# Designing a minibinder for a Ferrovibrio YciI family protein

The target is a YciI family protein from Ferrovibrio.

Target sequence: MPKPRPVYWIDYQRGPAWPAGQAAPKQALHDHQVYLQRLMENGQLLMAGLFRDAAGGGIAVLDSSDETAARRMMEDDPAVQSGLLQATLRPWQMVFNPAGGTSPFAEDAAS

Starting binder, 81 residues: SPARDELFDLLDELIKLHRKLAAFLARNPGDEHARRIQRQLRDVKSGVLGILFAGEPDSTVEAEIPVARRMIREVRAVLRR

Predicted starting complex, target first:
Amino acid sequence: MPKPRPVYWIDYQRGPAWPAGQAAPKQALHDHQVYLQRLMENGQLLMAGLFRDAAGGGIAVLDSSDETAARRMMEDDPAVQSGLLQATLRPWQMVFNPAGGTSPFAEDAAS
Amino acid sequence: SPARDELFDLLDELIKLHRKLAAFLARNPGDEHARRIQRQLRDVKSGVLGILFAGEPDSTVEAEIPVARRMIREVRAVLRR
């Protein structure tokens, strides 16, 4: 039985180049958002969003052939390269996905 | 916070309006005023996203609310034409 290929979870937080006590420069955040848009258009970004609580931050989930390619996509982000954002990448196995059809425990939960 | 929740609601509206303005410009490709408003909308949306991403204090969030509301009014005015 083929296993689903992992996807790649990226956690984004403020990086060391973020101006102290100030909102990030609008152009630098725009460049980051354009980069993510391009990944999505190429089929490489599955989802991204912001945490709603005051801790802030955001995540993106990449679909990539391997971890090396996903890490390159993360590191090629102009906001990561400038240090505006810091990012960490973790391989992530999607076990439950309503858009992807029946989960592996559907028959067990039906009892 | 109420201010943060309101700014998230305004972000959702900005995203919806961005889609509507793109459709408007597809039907009206020579409308330079609408294209200028589209560029402004992208800038305001990016600023709102940055403030929410950064976990900025409520005073910064509150200051952005009227900026987002003005942008919404301006886009809606274009779409009514």
């Amino acid at each position: 039985m083929p296993k689903p290929r992992p996807v790649y979870w990226i956690d984004y937080q403020r990086g060391p180049a973020w101006p102290a006590g100030q909102a990030a420069p609008k152009q630098a955040l725009h460049d980051h958002q354009v980069y993510l848009q391009r990944l999505m258009e190429n089929g490489q970004l599955l989802m991204a969003g912001l945490f709603r609580d005051a801790a802030g931050g955001g995540i993106a989930v990449l679909d990539s052939s391997d971890e090396t390619a996903a890490r390159r996509m993360m590191e090629d982000d102009p906001a990561v390269q400038s240090g505006l954002l810091q990012a960490t990448l973790r391989p992530w196995q999607m076990v439950f996905n309503p858009a992807g059809g029946t989960s592996p425990f559907a028959e067990d939960a039906a009892s | 916070s109420p201010a943060r929740d309101e700014l998230f609601d305004l972000l959702d509206e900005l995203i919806k309006l961005h889609r509507k303005l793109a459709a408007f410009l597809a039907r009206n490709p020579g409308d330079e005023h609408a294209r200028r408003i589209q560029r402004q909308l992208r800038d305001v949306k990016s600023g709102v996203l940055g403030i929410l991403f950064a976990g900025e204090p409520d005073s910064t969030v509150e200051a952005e609310i009227p900026v987002a509301r003005r942008m919404i009014r301006e886009v809606r005015a274009v779409l009514r034409r």

All structures and binding changes described here come from computational prediction, not from experiment.

## Binder Phe8, Phe53 and their surroundings

The first variant makes the change F8Y in binder helix 1, and it is a poorer predicted binder than the starting design. Phe8 lies against target Leu50 and Arg52, whereas the tyrosine version cannot be placed on the target with confidence. Tyrosine adds only a hydroxyl, so a reasonable guess is that this spot prefers a wholly nonpolar ring. The starting design remains the template, meaning the best design so far, on which each new variant is built.

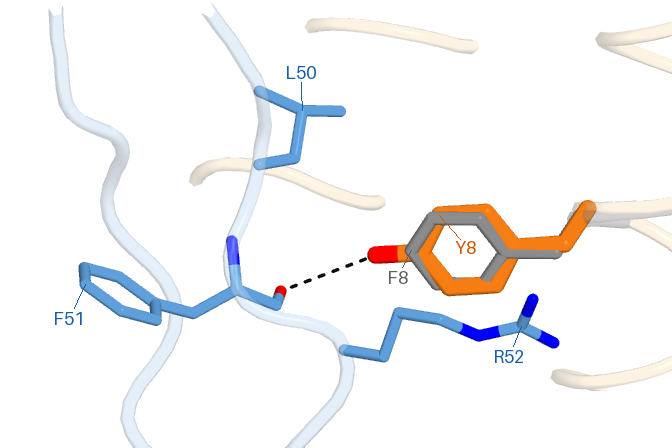
F8Y, with the old side chain in gray, the new one in orange, and target Leu50, Phe51 and Arg52 in blue. Here and below, any dashes link polar atoms that lie close in one sampled model; a bond that most other predictions lack is treated as absent in the text.

With F24Y in helix 1 and V67I in helix 3, predicted binding is essentially unchanged. Neither position keeps up a contact with the target before or after these conservative swaps. Elsewhere, a backbone hydrogen bond from binder Ala54 to target Arg14 disappears at no evident cost. Neither change is kept.

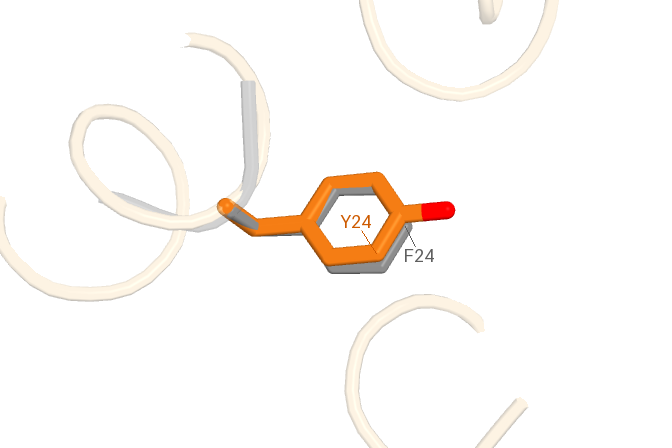
F24Y, with the old binder laid onto the new pose and no target residue near enough to draw.

F53H, in helix 2, is predicted to be very harmful. Binder Phe53 nestles among target Tyr12, Gln13, Trp18, Leu50, Gly57, Gly58 and Leu85, and its backbone hydrogen-bonds to that of Gly57. With histidine, no reliable binding arrangement emerges. Histidine is still aromatic, but it is smaller and much more polar, which suggests that this pocket needs a hydrophobic ring. The template keeps Phe53.

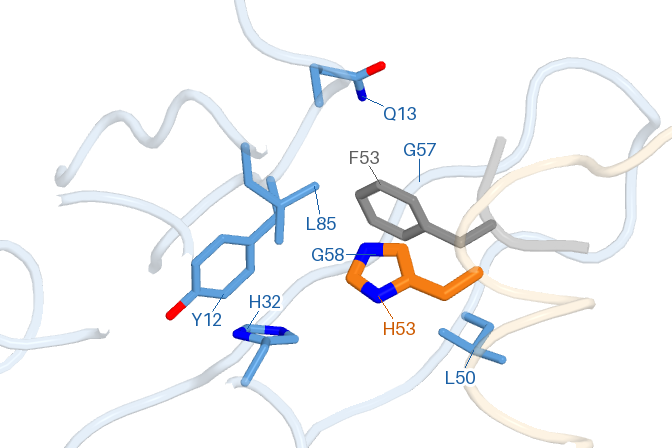
F53H among target Tyr12, Gln13, His32, Leu50, Gly57, Gly58 and Leu85.

R80A, near the end of helix 3, is predicted to be harmless, with no real gain either. Neither arginine nor alanine engages the target from here. Binder Ser46 picks up a contact with target Lys26, while binder Ala54 loses its backbone hydrogen bond to target Arg14. The template stays as it is.

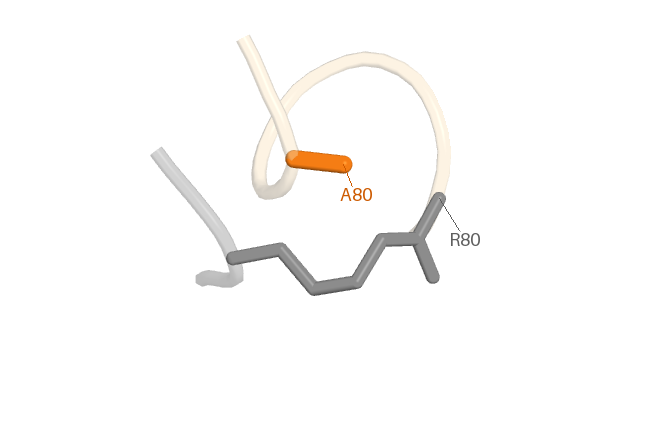
R80A, with no target residue close enough to be shown.

F8R greatly diminishes predicted binding. The ring that covers target Leu50 and Arg52 gives way to a flexible, positively charged side chain, and the binder's placement becomes uncertain. Arginine is probably a poor partner for the leucine and may also repel target Arg52, which would explain why it fares worse than tyrosine. Phe8 stays.

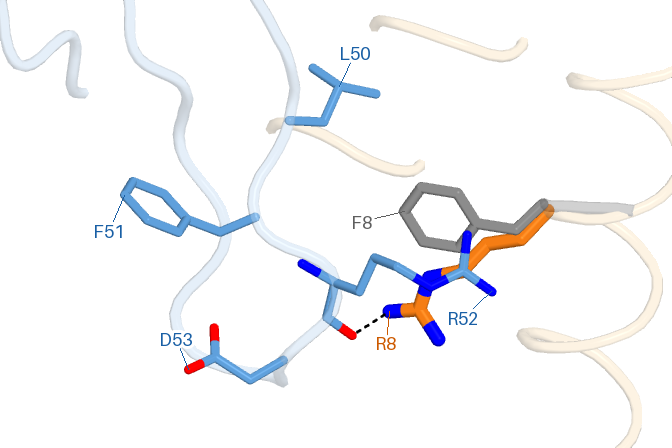
F8R beside target Leu50, Phe51, Arg52 and Asp53.

Predicted binding is reduced by A54Q, at the end of helix 2. Binder Ala54 rests on target Trp18 and makes a backbone hydrogen bond to target Arg14. The glutamine variant yields no dependable complex to inspect, but a longer, polar side chain may fit badly where a methyl group meets the tryptophan. The change is dropped.

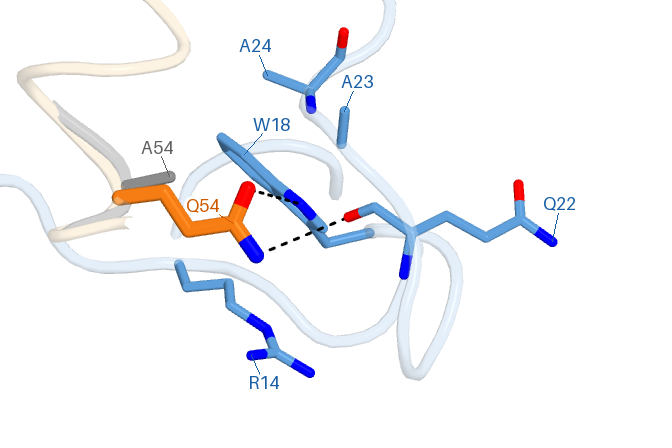
A54Q near target Arg14, Trp18, Gln22, Ala23 and Ala24.

Combining F8T with F53Y gives a far poorer predicted binder, whose position on the target is unresolved. Threonine offers target Leu50 and Arg52 much less surface than phenylalanine does, while tyrosine brings a hydroxyl to the largely nonpolar pocket by target Trp18 and Leu85. Either could be responsible, and both are discarded.

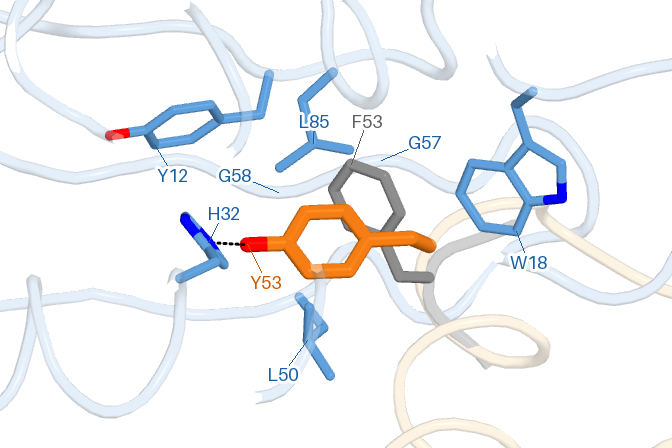
F53Y with target Tyr12, Trp18, His32, Leu50, Gly57, Gly58 and Leu85.

The next variant joins F8Y, S46Q and E56F, and predicted binding is sharply reduced. In the template, binder Ser46 hydrogen-bonds to target His30 and Gln33, and Glu56, in the loop after helix 2, forms a salt bridge with target Arg14. The variant has no trustworthy bound structure. F8Y is already unfavorable alone, and lengthening residue 46 or removing the charge at 56 may add to the damage. None of these is retained.

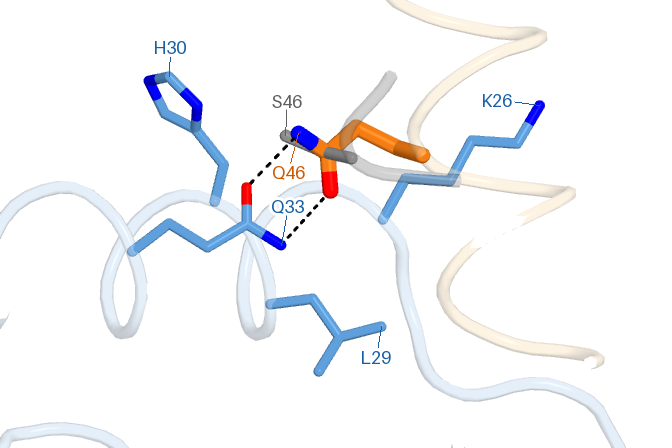
S46Q facing target Lys26, Leu29, His30 and Gln33.

## Binder helix 2 and the target stretch from Lys26 to Gln33

D12P, R42I and V44T together are predicted to be helpful. In helix 2, Ile42 leans on target His30 as Arg42 does in the starting design, while binder positions 12 and 44 have no lasting target contact in either version. Binder Asp9 gains a salt bridge with target Arg52.

A compact hydrophobic side chain may suit the histidine ring better than a long, charged one. Proline usually strains a helix, so Pro12 might alter how helix 1 presents Asp9. Neither idea is tested separately, and all three changes enter the template.

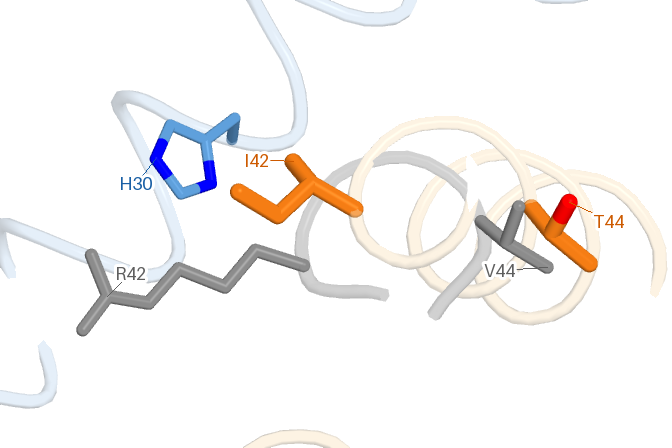
R42I and V44T, shown with target His30.

On this template, F53E with E56Y is predicted to diminish binding severely. Binder Glu53 keeps the backbone hydrogen bond to target Gly57 and still touches Leu50, but loses target Tyr12, Gln13, Arg14, Trp18 and Leu85. Binder Glu56 only grazes target Arg14 and Gln22 by now, whereas Tyr56 reaches target Trp18, Ala23 and Ala24 and hydrogen-bonds to the Ala24 backbone. The binder shifts, and its Ile42 leaves target His30. The new tyrosine contacts apparently cannot make up for a charge in the hydrophobic pocket, and the pair is dropped.

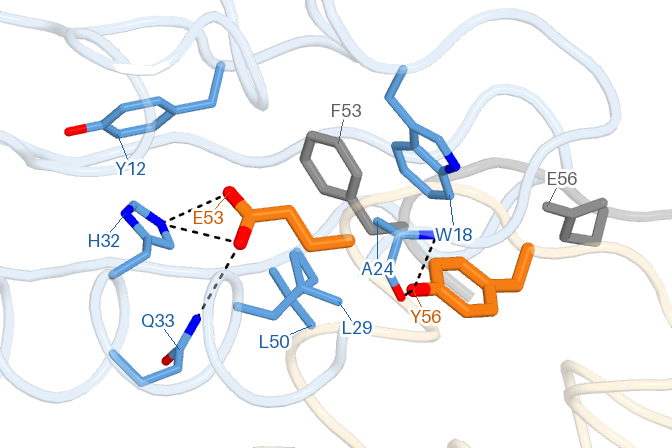
F53E and E56Y with target Tyr12, Trp18, Ala24, Leu29, His32, Gln33 and Leu50.

The variant carrying K16F, D43A and K45F is a poorer predicted binder. Binder Ala43 loses the contact that Asp43 makes with target Lys26, and Phe45 gives up the light touch of Lys45 on target Gln33. Binder position 16 stays clear of the target, and Ile42 again parts from target His30. Neither new ring finds a partner, and removing a negative charge beside a lysine may also cost something. The template is unaltered.

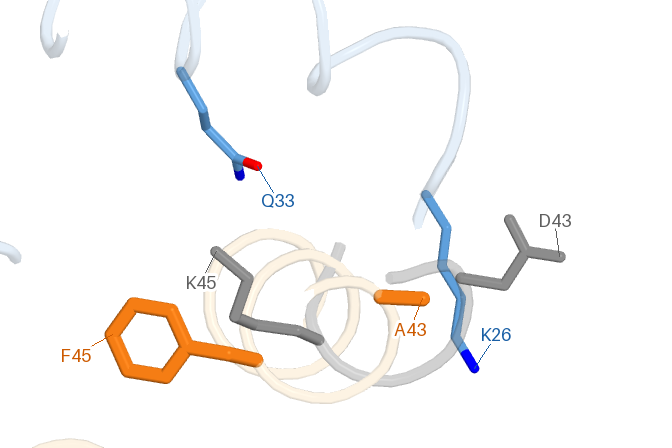
D43A and K45F near target Lys26 and Gln33.

R19L, D43Q and S46Y are predicted to be very harmful as a set. Binder Arg19 touches target Ser111 and hydrogen-bonds to its backbone, neither of which Leu19 does, and Gln43 loses target Lys26. Binder Tyr46 presses on target His30 and Gln33, which the serine only skims in this template, while the contact between binder Ile42 and target His30 vanishes. The large ring may crowd this part of the interface, though the other losses could matter as much. The set is not kept.

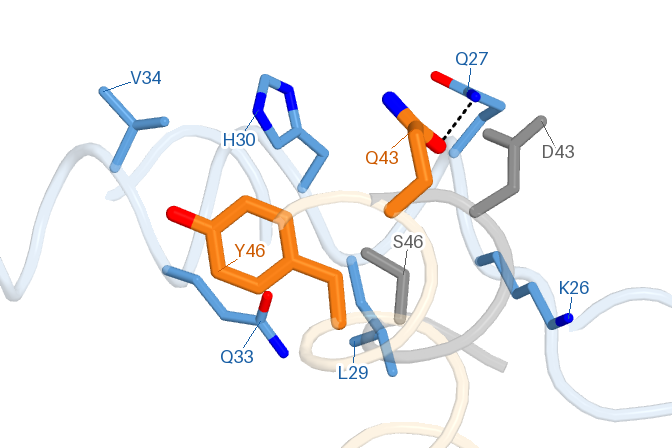
S46Y and D43Q alongside target Lys26, Gln27, Leu29, His30, Gln33 and Val34.

## Around target Leu50 and Gln33

L11F, a single change in helix 1, is predicted to boost binding. Binder Leu11 has no consistent contact with the target, but Phe11 reaches target Leu50, which binder Phe8, Leu49 and Phe53 also touch. The larger side chain probably fills out this hydrophobic cluster.

Nearby, binder Phe8 gains a contact with target Phe51, and hydrogen bonds form from binder Lys45 to target Gln33 and from binder Ser46 to the backbone of target Lys26. Binder Arg4 lets go of the target loop from Arg52 to Ala54. Phe11 joins the template.

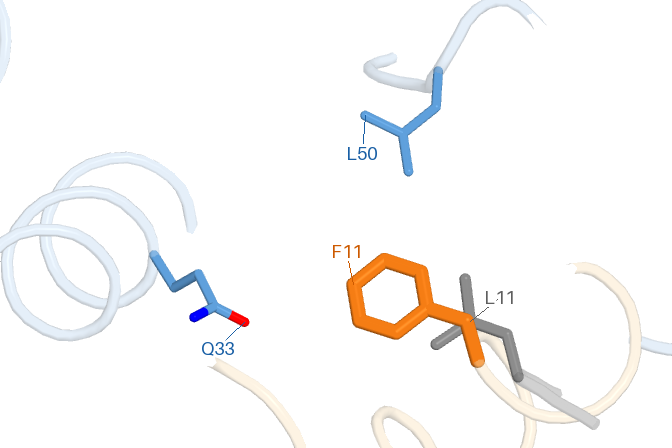
L11F next to target Gln33 and Leu50.

Predicted binding is greatly reduced when E13H, S46W and F53N are made together. Binder Glu13 is outside the interface, but Ser46 hydrogen-bonds to target Gln33 and the backbone of Lys26 and His30, and Phe53 fills its pocket. The variant finds no convincing way to dock. Tryptophan may be too bulky for the serine's place, and asparagine too small and polar for the phenylalanine's. All three are left behind.

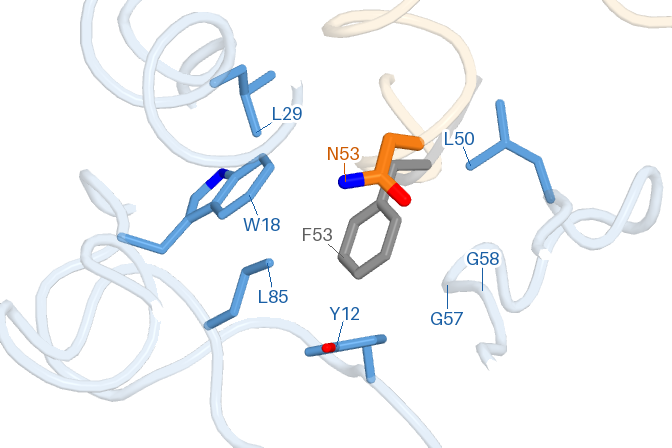
F53N among target Tyr12, Trp18, Leu29, Leu50, Gly57, Gly58 and Leu85.

I42V with L49T, both in helix 2, is predicted to be harmful. Binder Val42 still meets target His30. Binder Leu49 sits against target Leu29, Gln33 and Leu50, whereas Thr49 only hydrogen-bonds to Gln33, and binder Ser46 loses its own bond to that residue. Binder Arg4 gains hydrogen bonds to the backbone of target Phe51, Arg52 and Asp53. Lost packing against the target leucines is the likeliest cause, although L49T is not tried alone. The template keeps Ile42 and Leu49.

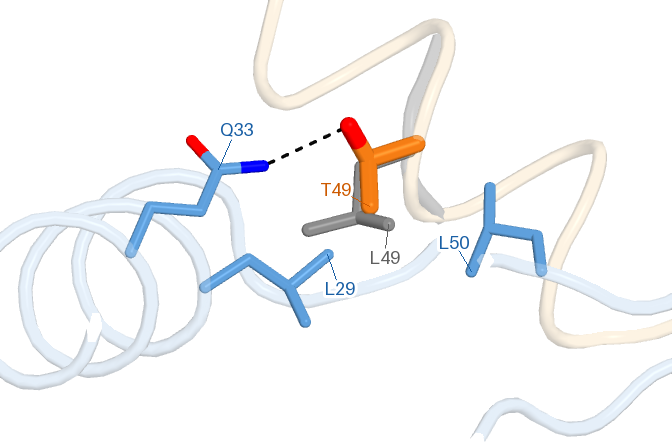
L49T with target Leu29, Gln33 and Leu50.

P12I and M71V together make a better predicted binder. Ile12 just brushes target Phe105, where proline has no stable contact, and binder position 71 in helix 3 stays off the target. Binder Arg4 regains target Ala54, while Phe8 loses target Phe51 and Ser46 loses its hydrogen bond to the target Lys26 backbone. These contacts do not explain the gain. Replacing proline may steady helix 1, but M71V could also contribute. Both changes are carried into the template.

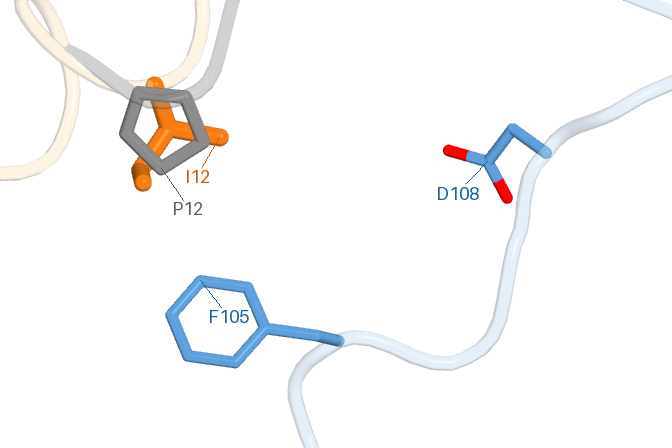
P12I near target Phe105 and Asp108.

## The pocket between target Trp18 and Leu50, and its rim

D5E, G50V and F53M together strongly diminish predicted binding. Binder Met53 keeps target Trp18, Leu50, Leu85 and the backbone bond to Gly57, but no longer reaches Tyr12, Gln13 or Arg14. Binder Val50 settles against target Trp18, Ala24 and Leu29, where glycine hardly makes contact. Binder Glu5 loses the salt bridge that Asp5 makes with target Arg52, although Asp9 forms one, and binder Leu52 comes away from target Leu50. A flexible methionine may fill the pocket less well than a flat ring, but the other changes may share the blame. None is adopted.

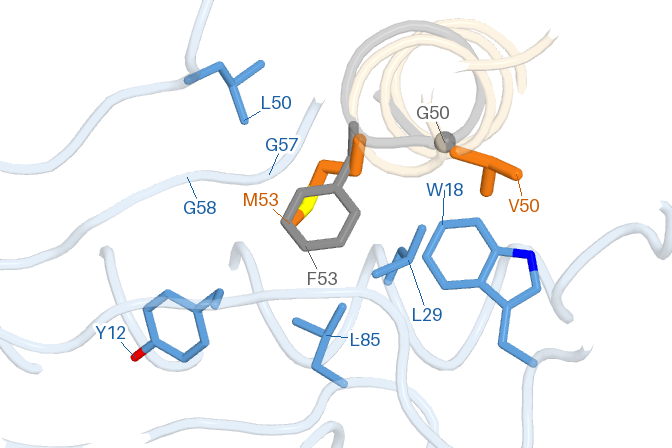
F53M and G50V with target Tyr12, Trp18, Leu29, Leu50, Gly57, Gly58 and Leu85.

With H18Y and L49H, predicted binding is reduced. Binder Tyr18 gains a contact with target His30, and His49 keeps the leucine's contacts with target Leu29, Gln33 and Leu50 while adding a hydrogen bond to Gln33. Binder Lys45 also leans on Gln33, and binder Ser46 trades its bond to that residue for one to the target Lys26 backbone. The contacts alone do not account for the loss. One possibility, consistent with the Thr49 variant, is that a polar group is costly between the target leucines. The template stands.

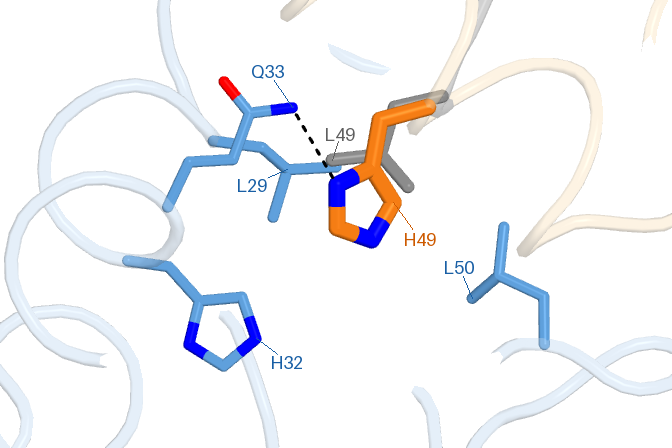
L49H beside target Leu29, His32, Gln33 and Leu50.

F11S with F53S gives a far poorer predicted binder. Binder Phe11 covers target Leu50 and Phe53 occupies the adjoining pocket, and with serine at both sites the complex is no longer well defined. Small polar side chains presumably leave this hydrophobic surface uncovered. Neither change is kept.

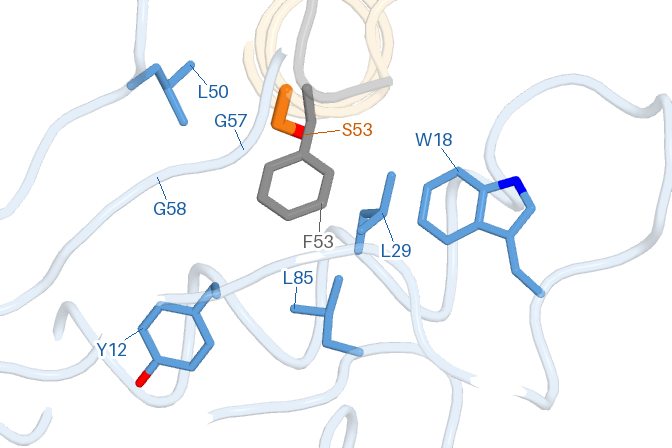
F53S among target Tyr12, Trp18, Leu29, Leu50, Gly57, Gly58 and Leu85.

## The interface as a whole

The best design overall differs from the start by L11F, D12I (by way of proline), R42I, V44T and M71V. Its predicted binding is greatly improved over the start, and its interface is modelled with confidence.

Final sequence: SPARDELFDLFIELIKLHRKLAAFLARNPGDEHARRIQRQLIDTKSGVLGILFAGEPDSTVEAEIPVARRVIREVRAVLRR

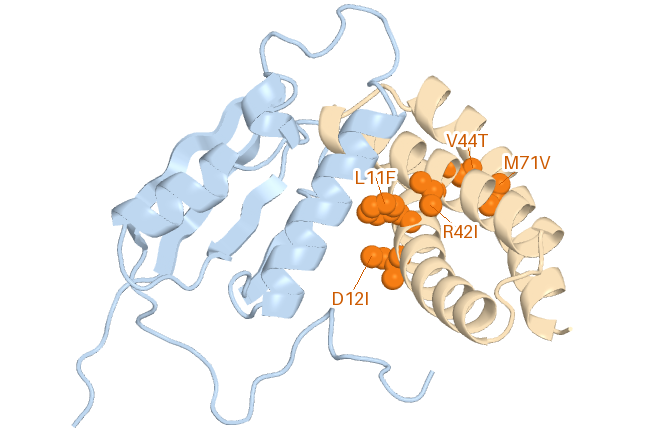
The final complex, with the target in pale blue, the binder in pale orange, and side chains that differ from the start as orange spheres.

The predictions favor a binder that surrounds target Leu50 with hydrophobic side chains. Binder position 53 is best served by phenylalanine, seated among target Tyr12, Trp18, Leu50 and Leu85 with its backbone bonded to Gly57. Histidine there is very unfavorable alone, as is every combination that replaces Phe53. Phenylalanine is also favored at binder positions 8 and 11, each supported by single changes, and leucine appears preferable to polar residues at 49. Binder Leu52 completes the cluster, and alanine suits position 54, against target Trp18, better than glutamine does.

Around that core, the favored design pairs binder Asp5 with target Arg52, Asp43 with target Lys26, and Ile42 with target His30, while binder Lys45 and a small Ser46 hydrogen-bond to target Gln33. These preferences are less certain, because those positions change only in combinations. The predictions argue against polar or charged groups in the hydrophobic cluster and, more tentatively, against bulk at binder position 46 or loss of the aspartate at 43. They also suggest that an extra hydrogen bond at the rim is a poor trade for nonpolar packing in the core.